# A nanobody interface with heat shock protein HspQ

The target is heat shock protein HspQ from *Motilimonas*.

Target sequence: MTHCKFHMGQLVEHQVHGYRGVIYGVDAAFNLAEQQYQHLLSSGENIMQPWYLVMVDDSNKLAYIAESNLLESDDHEHIRHPMLAYVFAHFNGERYFLNESIH

Starting nanobody, numbered sequentially rather than by an antibody scheme: QVQLVESGGGLVQAGDSLRLSCAASGLTISDYTMGWFRQAPGREREFVASISRSGDTTYGTDSVKGRFAISRDNAKNTMYLQMNSLKPEDTAVYYCAALRKEDAYTILLYWGQGTQVTVSS

Folding the sequences together gives this model.
């Protein structure tokens, strides 16, 4: 059983590129449906770790990021992303909570 | 800002054909691997087909092989999915996607909002 370090609604920072985001999807390993895009990766290394769908702050960008490239964010400012309100209903100053009408 | 807009969906009979289009703005599709995904009610989003940046290489999931053909027109910044011999099991919302590698462990992706395809028996 793969242990996922981060969860839905958590604020994270990209370890290499420095941008913040909010997790809106969690895969315990590289998602099977997205394995057809694995040809974009030069090796199969690290596909067994968790991968996360992230809404990137201050943009309309989405990213699919391996766990090894994410850090918990110490910056708790709101995320600005056009899709945010479609997925999340509430921010408590620390993390986002899902809209129960949308899975 | 980036937008992917699907069109061409609708209600058809089994055995019919449909052609889906995905028009992009805010990005140049020649820089991206483009793909189609679909999601039926109560199921996870699944891969349908993808096409390389140049159009030279295509992939298609086994259930659509020989029936669906993906193509791209980089000059029009548009991708297509030709769907032939449609079956009720092809009923789903079809999503356009644009993907490229940012680094070894990061894939940038953009999704369209989807177009409904319904195939009645």
């Amino acid at each position: 059983m793969t242990h996922c370090k981060f969860h839905m609604g958590q604020l994270v920072e990209h370890q290499v590129h420095g941008y913040r985001g909010v997790i809106y999807g969690v895969d315990a390993a590289f998602n099977l449906a997205e394995q057809q895009y694995q040809h974009l990766l030069s090796s199969g290394e690290n596909i067994m770790q968790p991968w996360y769908l992230v809404m990137v702050d201050d943009s309309n960008k989405l990213a699919y990021i391996a766990e090894s490239n994410l850090l918990e964010s110490d910056d708790h400012e709101h995320i600005r992303h056009p899709m945010l309100a479609y997925v999340f209903a509430h921010f408590n100053g620390e993390r986002y909570f899902l809209n129960e009408s949308i899975h | 800002q980036v937008q992917l807009v699907e069109s061409g969906g609708g209600l058809v009979q089994a055995g019919d054909s449909l052609r889906l289009s995905c028009a992009a703005s805010g990005l140049t599709i020649s820089d991206y691997t483009m793909g189609w995904f679909r999601q039926a009610p109560g199921r996870e989003r699944e891969f349908v087909a993808s096409i390389s940046r140049s159009g030279d290489t295509t992939y298609g999931t086994d259930s659509v092989k020989g029936r669906f053909a993906i193509s791209r027109d980089n000059a029009k910044n548009t991708m297509y999915l030709q769907m032939n011999s449609l079956k009720p099991e092809d009923t789903a919302v079809y999503y356009c996607a644009a993907l490229r590698k940012e680094d070894a462990y990061t894939i940038l992706l953009y999704w369209g909002q989807g177009t409904q395809v319904t195939v009645s028996s």

All structures and changes in binding described here are computational predictions, not measurements.

## The first part of CDR3

The first mutant combines L99N and R100N in the binder's third complementarity-determining region (CDR3). L99 rests against target Y37, while R100 has no consistent partner. Computed binding goes down, and the starting sequence remains the working design. The mutant cannot be placed reliably on HspQ, so its contacts are unknown. Losing a nonpolar contact with the tyrosine may contribute, but the effects of the two replacements cannot be separated.

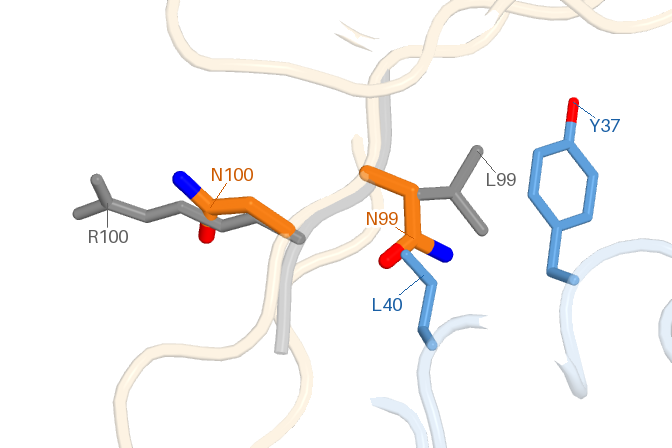
L99N and R100N overlaid on the earlier pose near target Y37 and L40, with old side chains gray, new ones orange and target residues blue. Throughout, dashed lines are the polar contacts of just the one model drawn; the description keeps to bonds found in a majority of the models.

The next mutant pairs R100M with Y105K. Whereas R100 lacks a steady contact, Y105 lies against target N46, A66 and N69, hydrogen-bonds to N46 and shares a backbone hydrogen bond with A66. Computed binding goes up, and both replacements enter the working design. K105 keeps the packing and the backbone bond but hydrogen-bonds to target S68 in place of N46, while M100 finds no regular partner. A flexible lysine with a polar tip plausibly suits this polar patch, although either replacement could account for the gain.

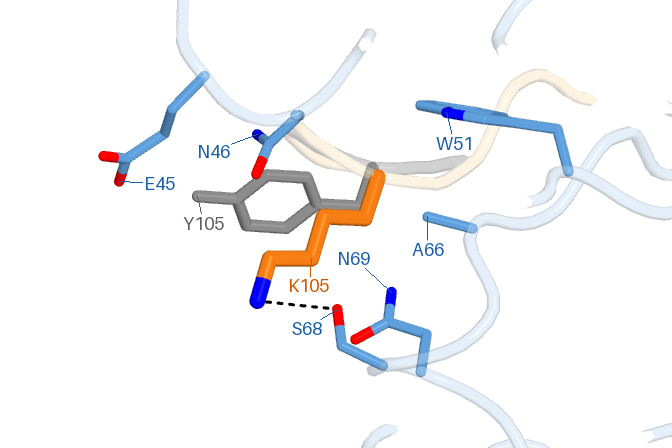
Y105K beside target N46, A66, S68 and N69.

A104V enlarges a binder alanine that only grazes target L41, N46 and W51. With valine, computed binding goes down, so alanine stays. The new side chain merely brushes target S42 and W51. Its branch close to the backbone may sit awkwardly in this part of the loop, though the contacts themselves offer no clear explanation.

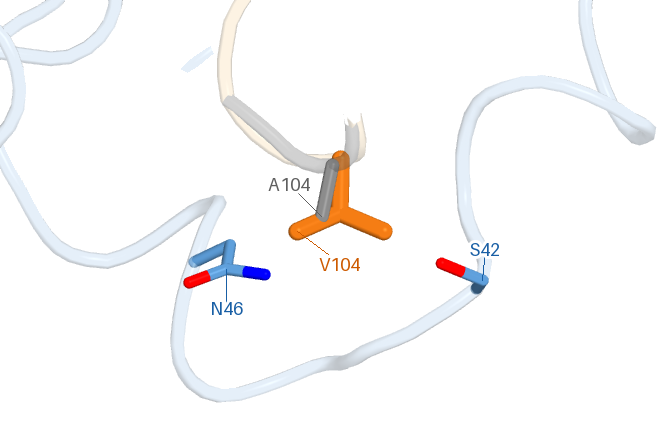
A104V near target S42 and N46.

## CDR2 and the target helix

In CDR2, Y59H replaces a tyrosine that leans on H39 in a target helix. Computed binding is essentially unchanged, and the working design retains Y59. The histidine lies against target Q36, while binder framework residue F37 loses its contact with that glutamine. The smaller ring appears to redistribute contacts along the helix without a net benefit.

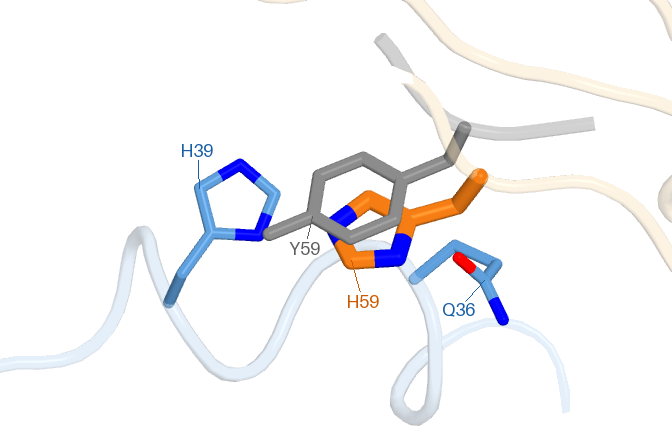
Y59H with target Q36 and H39.

## CDR3 along the target strands

L109F alters a binder leucine that both touches target L62 and forms a backbone hydrogen bond with it. Here computed binding goes up, and F109 is carried forward. Phenylalanine preserves these interactions and also reaches target L53 and A63. Elsewhere, binder L108 gains contact with target A63, and binder Y59 parts from target H39. The likely advantage is that a broad aromatic ring covers more of the nonpolar surface on these strands than leucine does.

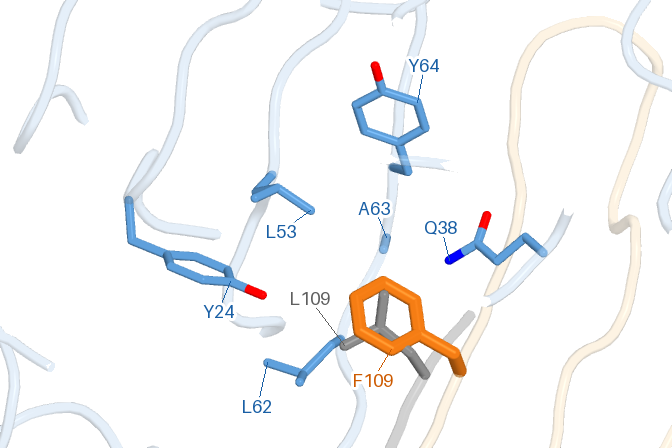
L109F among target Y24, L53, L62, A63 and Y64.

K105L removes the charge from a binder position that contacts target N46, A66 and N69 and hydrogen-bonds to S68 and the backbone of A66. Computed binding holds level, leaving lysine in place. Leucine keeps the backbone bond and the packing against A66 and N69, but loses N46 and S68. Binder F47 now meets target Q35, binder S50 hydrogen-bonds to target H39, and target Y37 touches binder I107 instead of F37. These shifts may compensate, but the bond to S68 seems dispensable.

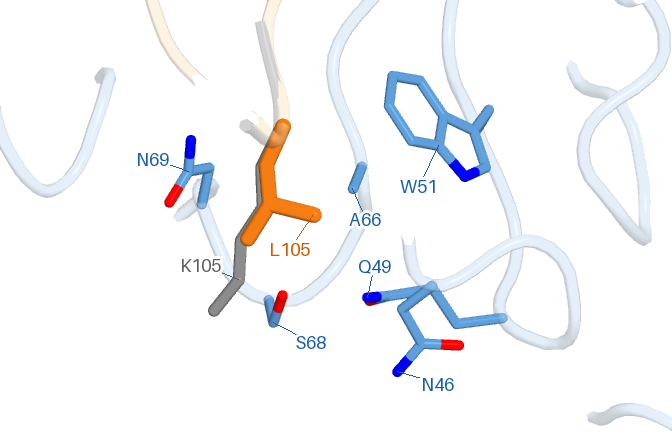
K105L beside target N46, A66, S68 and N69.

F109N puts a small amide where the binder's ring covers target L53, L62 and A63. Computed binding goes down sharply, and the replacement is discarded. No dependable binding arrangement emerges. A polar side chain is probably a poor match for this surface, since it would give up hydrogen bonds to water while covering little of the leucines.

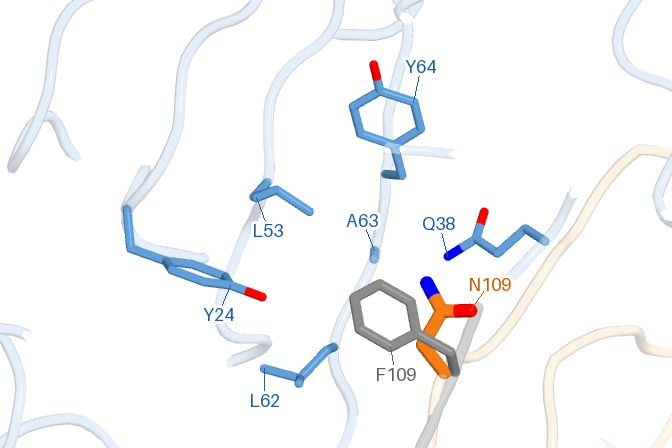
F109N overlaid on the earlier pose near target L53, L62, A63 and Y64.

Binder E102 lies against target H17 and hydrogen-bonds to target Y19, and E102M exchanges its carboxylate for a nonpolar thioether. This sends computed binding far down, so glutamate is retained. Methionine makes no lasting contact, and the nanobody shifts: binder T33 takes over from F37 against target Y37, and binder F47 leaves target Q36. The glutamate's polar interaction therefore seems to help fix the orientation of the whole binder.

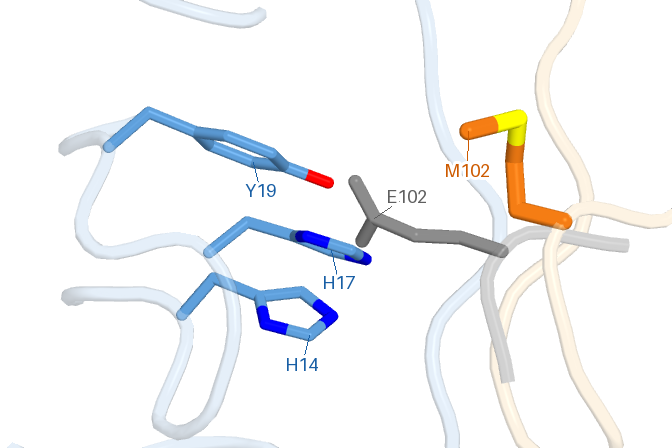
E102M with target H14, H17 and Y19.

## Around the target helix and its adjoining loop

S50R introduces a long, charged side chain at a CDR2 serine that scarcely reaches target H39. There is no appreciable change in computed binding, and serine stays. Arginine settles against target Q36 and H39 and hydrogen-bonds to the Q36 backbone, while the backbone of binder A104 gains a bond to target N46. The cost of ordering and partly dehydrating an arginine may cancel the value of these contacts.

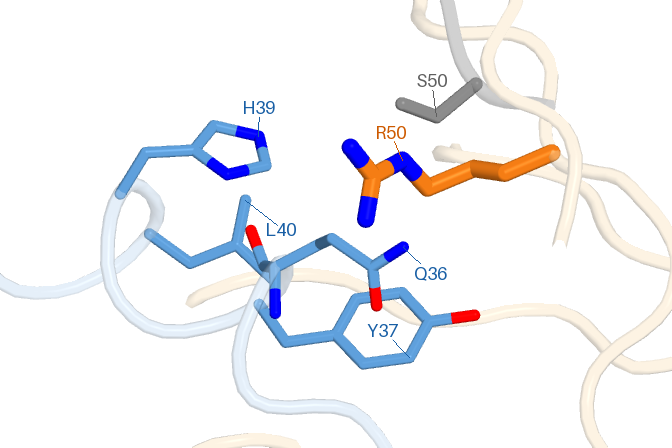
S50R beside target Q36, Y37, H39 and L40.

A104N places an amide at the CDR3 alanine, which in the working design makes only glancing contact with target W51. Computed binding stays about where it was, and the replacement is not adopted. N104 forms a hydrogen bond through its backbone to target N46, apparently of little net value. Because asparagine is tolerated, the earlier loss with valine more likely reflects shape or nonpolar character than size alone.

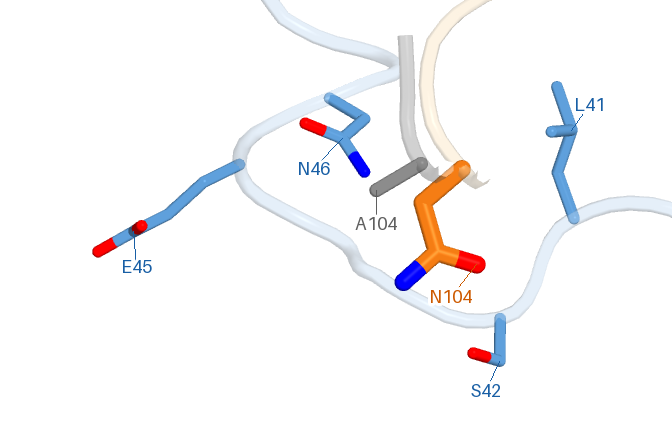
A104N near target L41, S42, E45 and N46.

## The strand pairing at CDR3 positions 107 to 110

Binder I107 presses its side chain against target F30 and pairs its backbone with target Y64. On making the replacement I107N, computed binding goes down steeply, and isoleucine is kept. The mutant has no trustworthy predicted position on the target. Asparagine could in principle make the same backbone bond, so the loss suggests that the nonpolar side chain is needed to hold this segment in place.

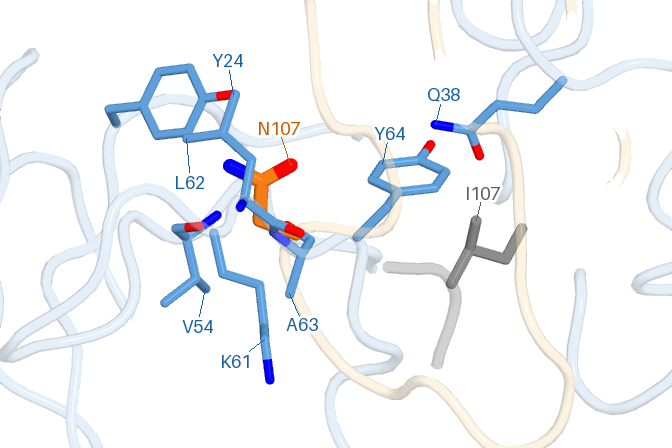
I107N overlaid on the earlier pose near target Y24, L62, A63 and Y64.

L108V shortens the neighboring binder residue, which touches target K61 and A63. Computed binding goes up, and V108 joins the working design. Valine keeps only the K61 contact, but binder E102 now forms a salt bridge with that lysine. Binder Q1 also gains contact with target N60, while binder K105 loses its packing against target N46. The smaller side chain may leave room for the charged pair to meet, which would make the benefit indirect.

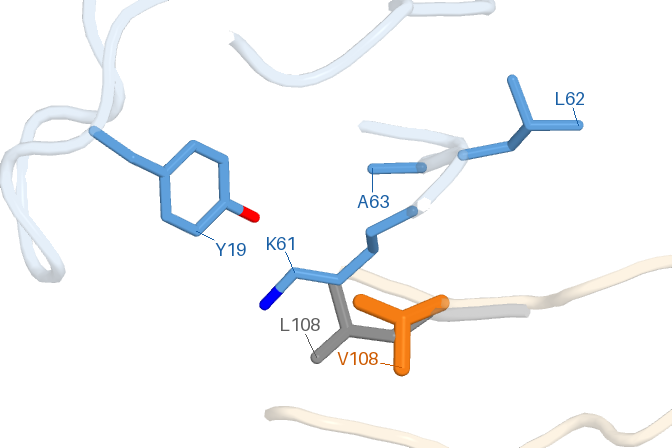
L108V with target Y19, K61, L62 and A63.

Y110T removes a binder ring that lies against target N60 and K61. Computed binding goes down by a wide margin, so tyrosine remains. Threonine hardly reaches either residue, and the salt bridge between binder E102 and target K61 disappears, although binder I107 picks up a contact with target L41. The ring probably provides both a packing surface and support that keeps the lysine oriented toward the glutamate.

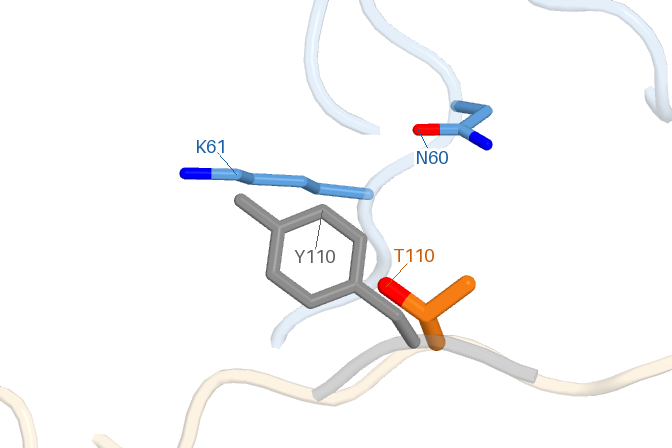
Y110T beside target N60 and K61.

F109I substitutes a branched aliphatic side chain for the binder ring that spans target L53, L62 and A63. The mutant's computed binding goes down, and F109 stays. Isoleucine holds the backbone bond to L62 but loses the packing. Hydrophobicity alone thus appears insufficient without the reach and shape to cover this patch.

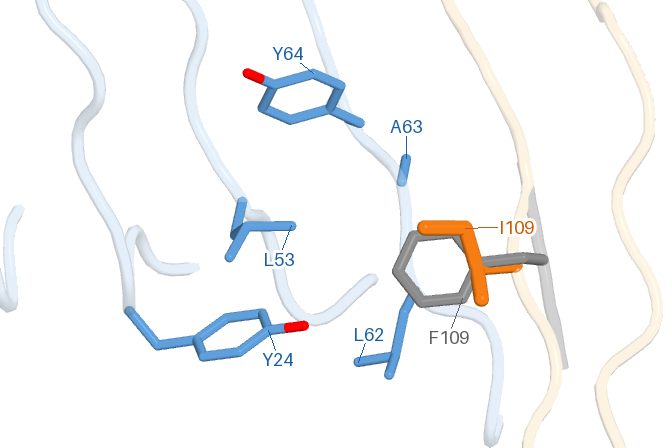
F109I among target Y24, L53, L62, A63 and Y64.

Y110F takes only the hydroxyl from the binder tyrosine that contacts target N60 and K61. Computed binding is much the same, and the working design keeps Y110. Phenylalanine maintains both contacts, and binder K101 gains a hydrogen bond to the backbone of target L40. Set beside the threonine mutant, this suggests that the ring does the work and the hydroxyl adds little.

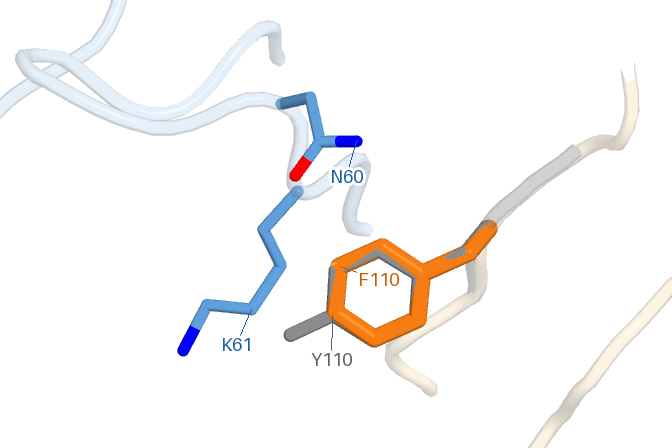
Y110F beside target N60 and K61.

In F109V, a short nonpolar side chain replaces the binder's phenylalanine over target L53, L62 and A63. Computed binding goes a long way down, and valine is not retained. Only the backbone bond to L62 survives at this position, and a new bond from binder K101 to the backbone of target L40 does not make up the difference. Being shorter than isoleucine, valine presumably leaves still more of the patch uncovered.

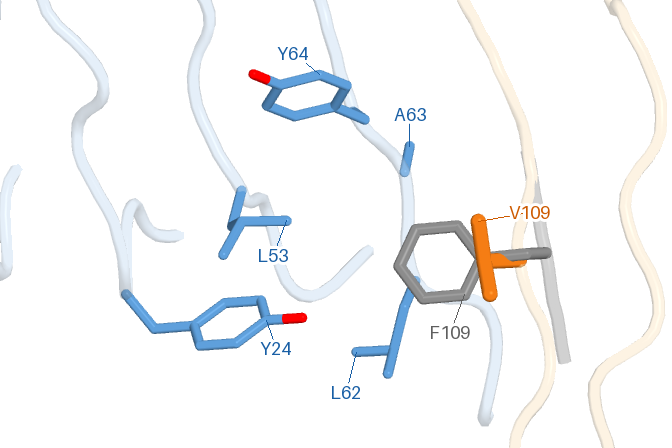
F109V near target Y24, L53, L62, A63 and Y64.

F109T exchanges the same ring, with its contacts to target L53, L62 and A63, for a small side chain bearing a hydroxyl. Again computed binding goes down heavily, and phenylalanine is kept. Threonine preserves the backbone bond to L62 without any packing, while the backbone of binder A104 bonds to target N46. Threonine resembles valine in shape, so the loss probably has the same origin in missing nonpolar coverage.

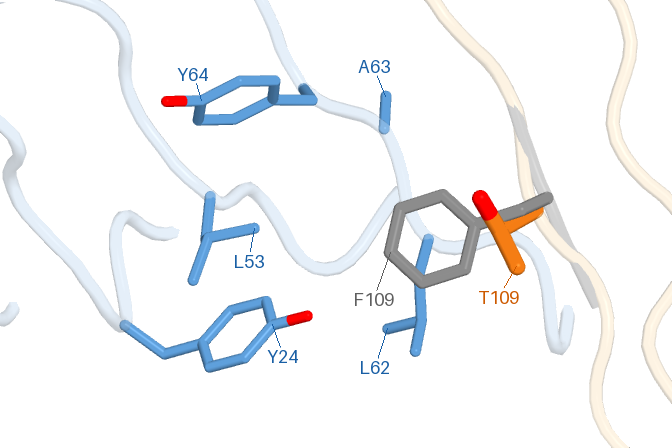
F109T with target Y24, L53, L62, A63 and Y64.

I107R brings a positive charge to the binder position that touches target F30 and pairs with the backbone of target Y64. Computed binding goes down severely, leaving the working design as it is. The complex cannot be modelled with confidence, so no new contacts can be assigned. Together with the asparagine mutant, the result suggests that this site disfavors polar side chains whether short or long.

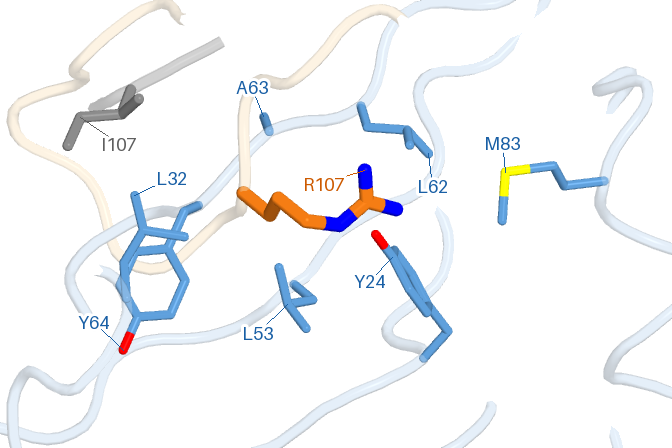
I107R overlaid on the earlier pose near target Y24, L32, L53 and Y64.

## The interface as a whole

The best design carries R100M, Y105K, L108V and L109F. Its computed binding is far above that of the starting nanobody, and its interface is predicted with confidence.

Final sequence: QVQLVESGGGLVQAGDSLRLSCAASGLTISDYTMGWFRQAPGREREFVASISRSGDTTYGTDSVKGRFAISRDNAKNTMYLQMNSLKPEDTAVYYCAALMKEDAKTIVFYWGQGTQVTVSS

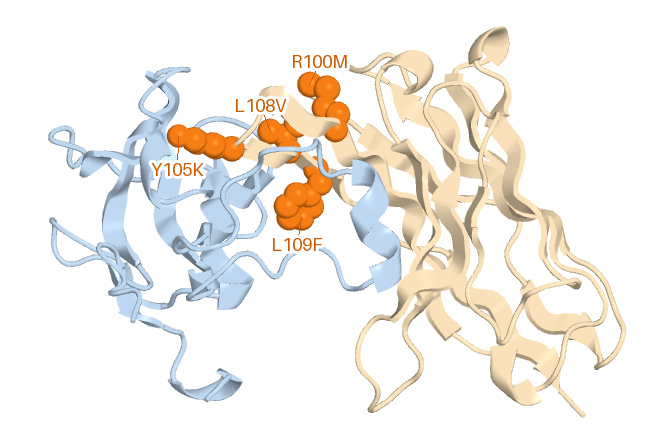
The final complex, with HspQ pale blue, the nanobody pale orange and side chains that differ from the start as orange spheres.

The predictions favor a binder whose CDR3 runs alongside an HspQ strand, with the backbones of positions 105, 107 and 109 bonded to target A66, Y64 and L62, respectively. That pairing needs suitable side chains: nonpolar isoleucine at 107 against target F30, phenylalanine at 109 over target L53, L62 and A63, and an aromatic ring at 110 against target N60 and K61. At binder position 108, compact valine is preferred to leucine.

On the polar side, the predictions favor glutamate at binder position 102, where it engages target H17, Y19 and K61. Binder D103 and T106 add hydrogen bonds among target H14, H17 and N69, and framework F37 and F47 rest on the target helix, although the value of these four residues is untested. Binder position 105 accepts lysine or leucine, and the replacements tried at CDR2 positions 50 and 59 bring no predicted gain.

The choices to avoid, by the same predictions, are polar or charged residues at 107, smaller or polar residues at 109, loss of the ring at 110, methionine at 102, valine at 104 and the asparagine pair at 99 and 100. Extra hydrogen bonds around the edge do little for computed binding compared with well-fitted side chains along the paired strand.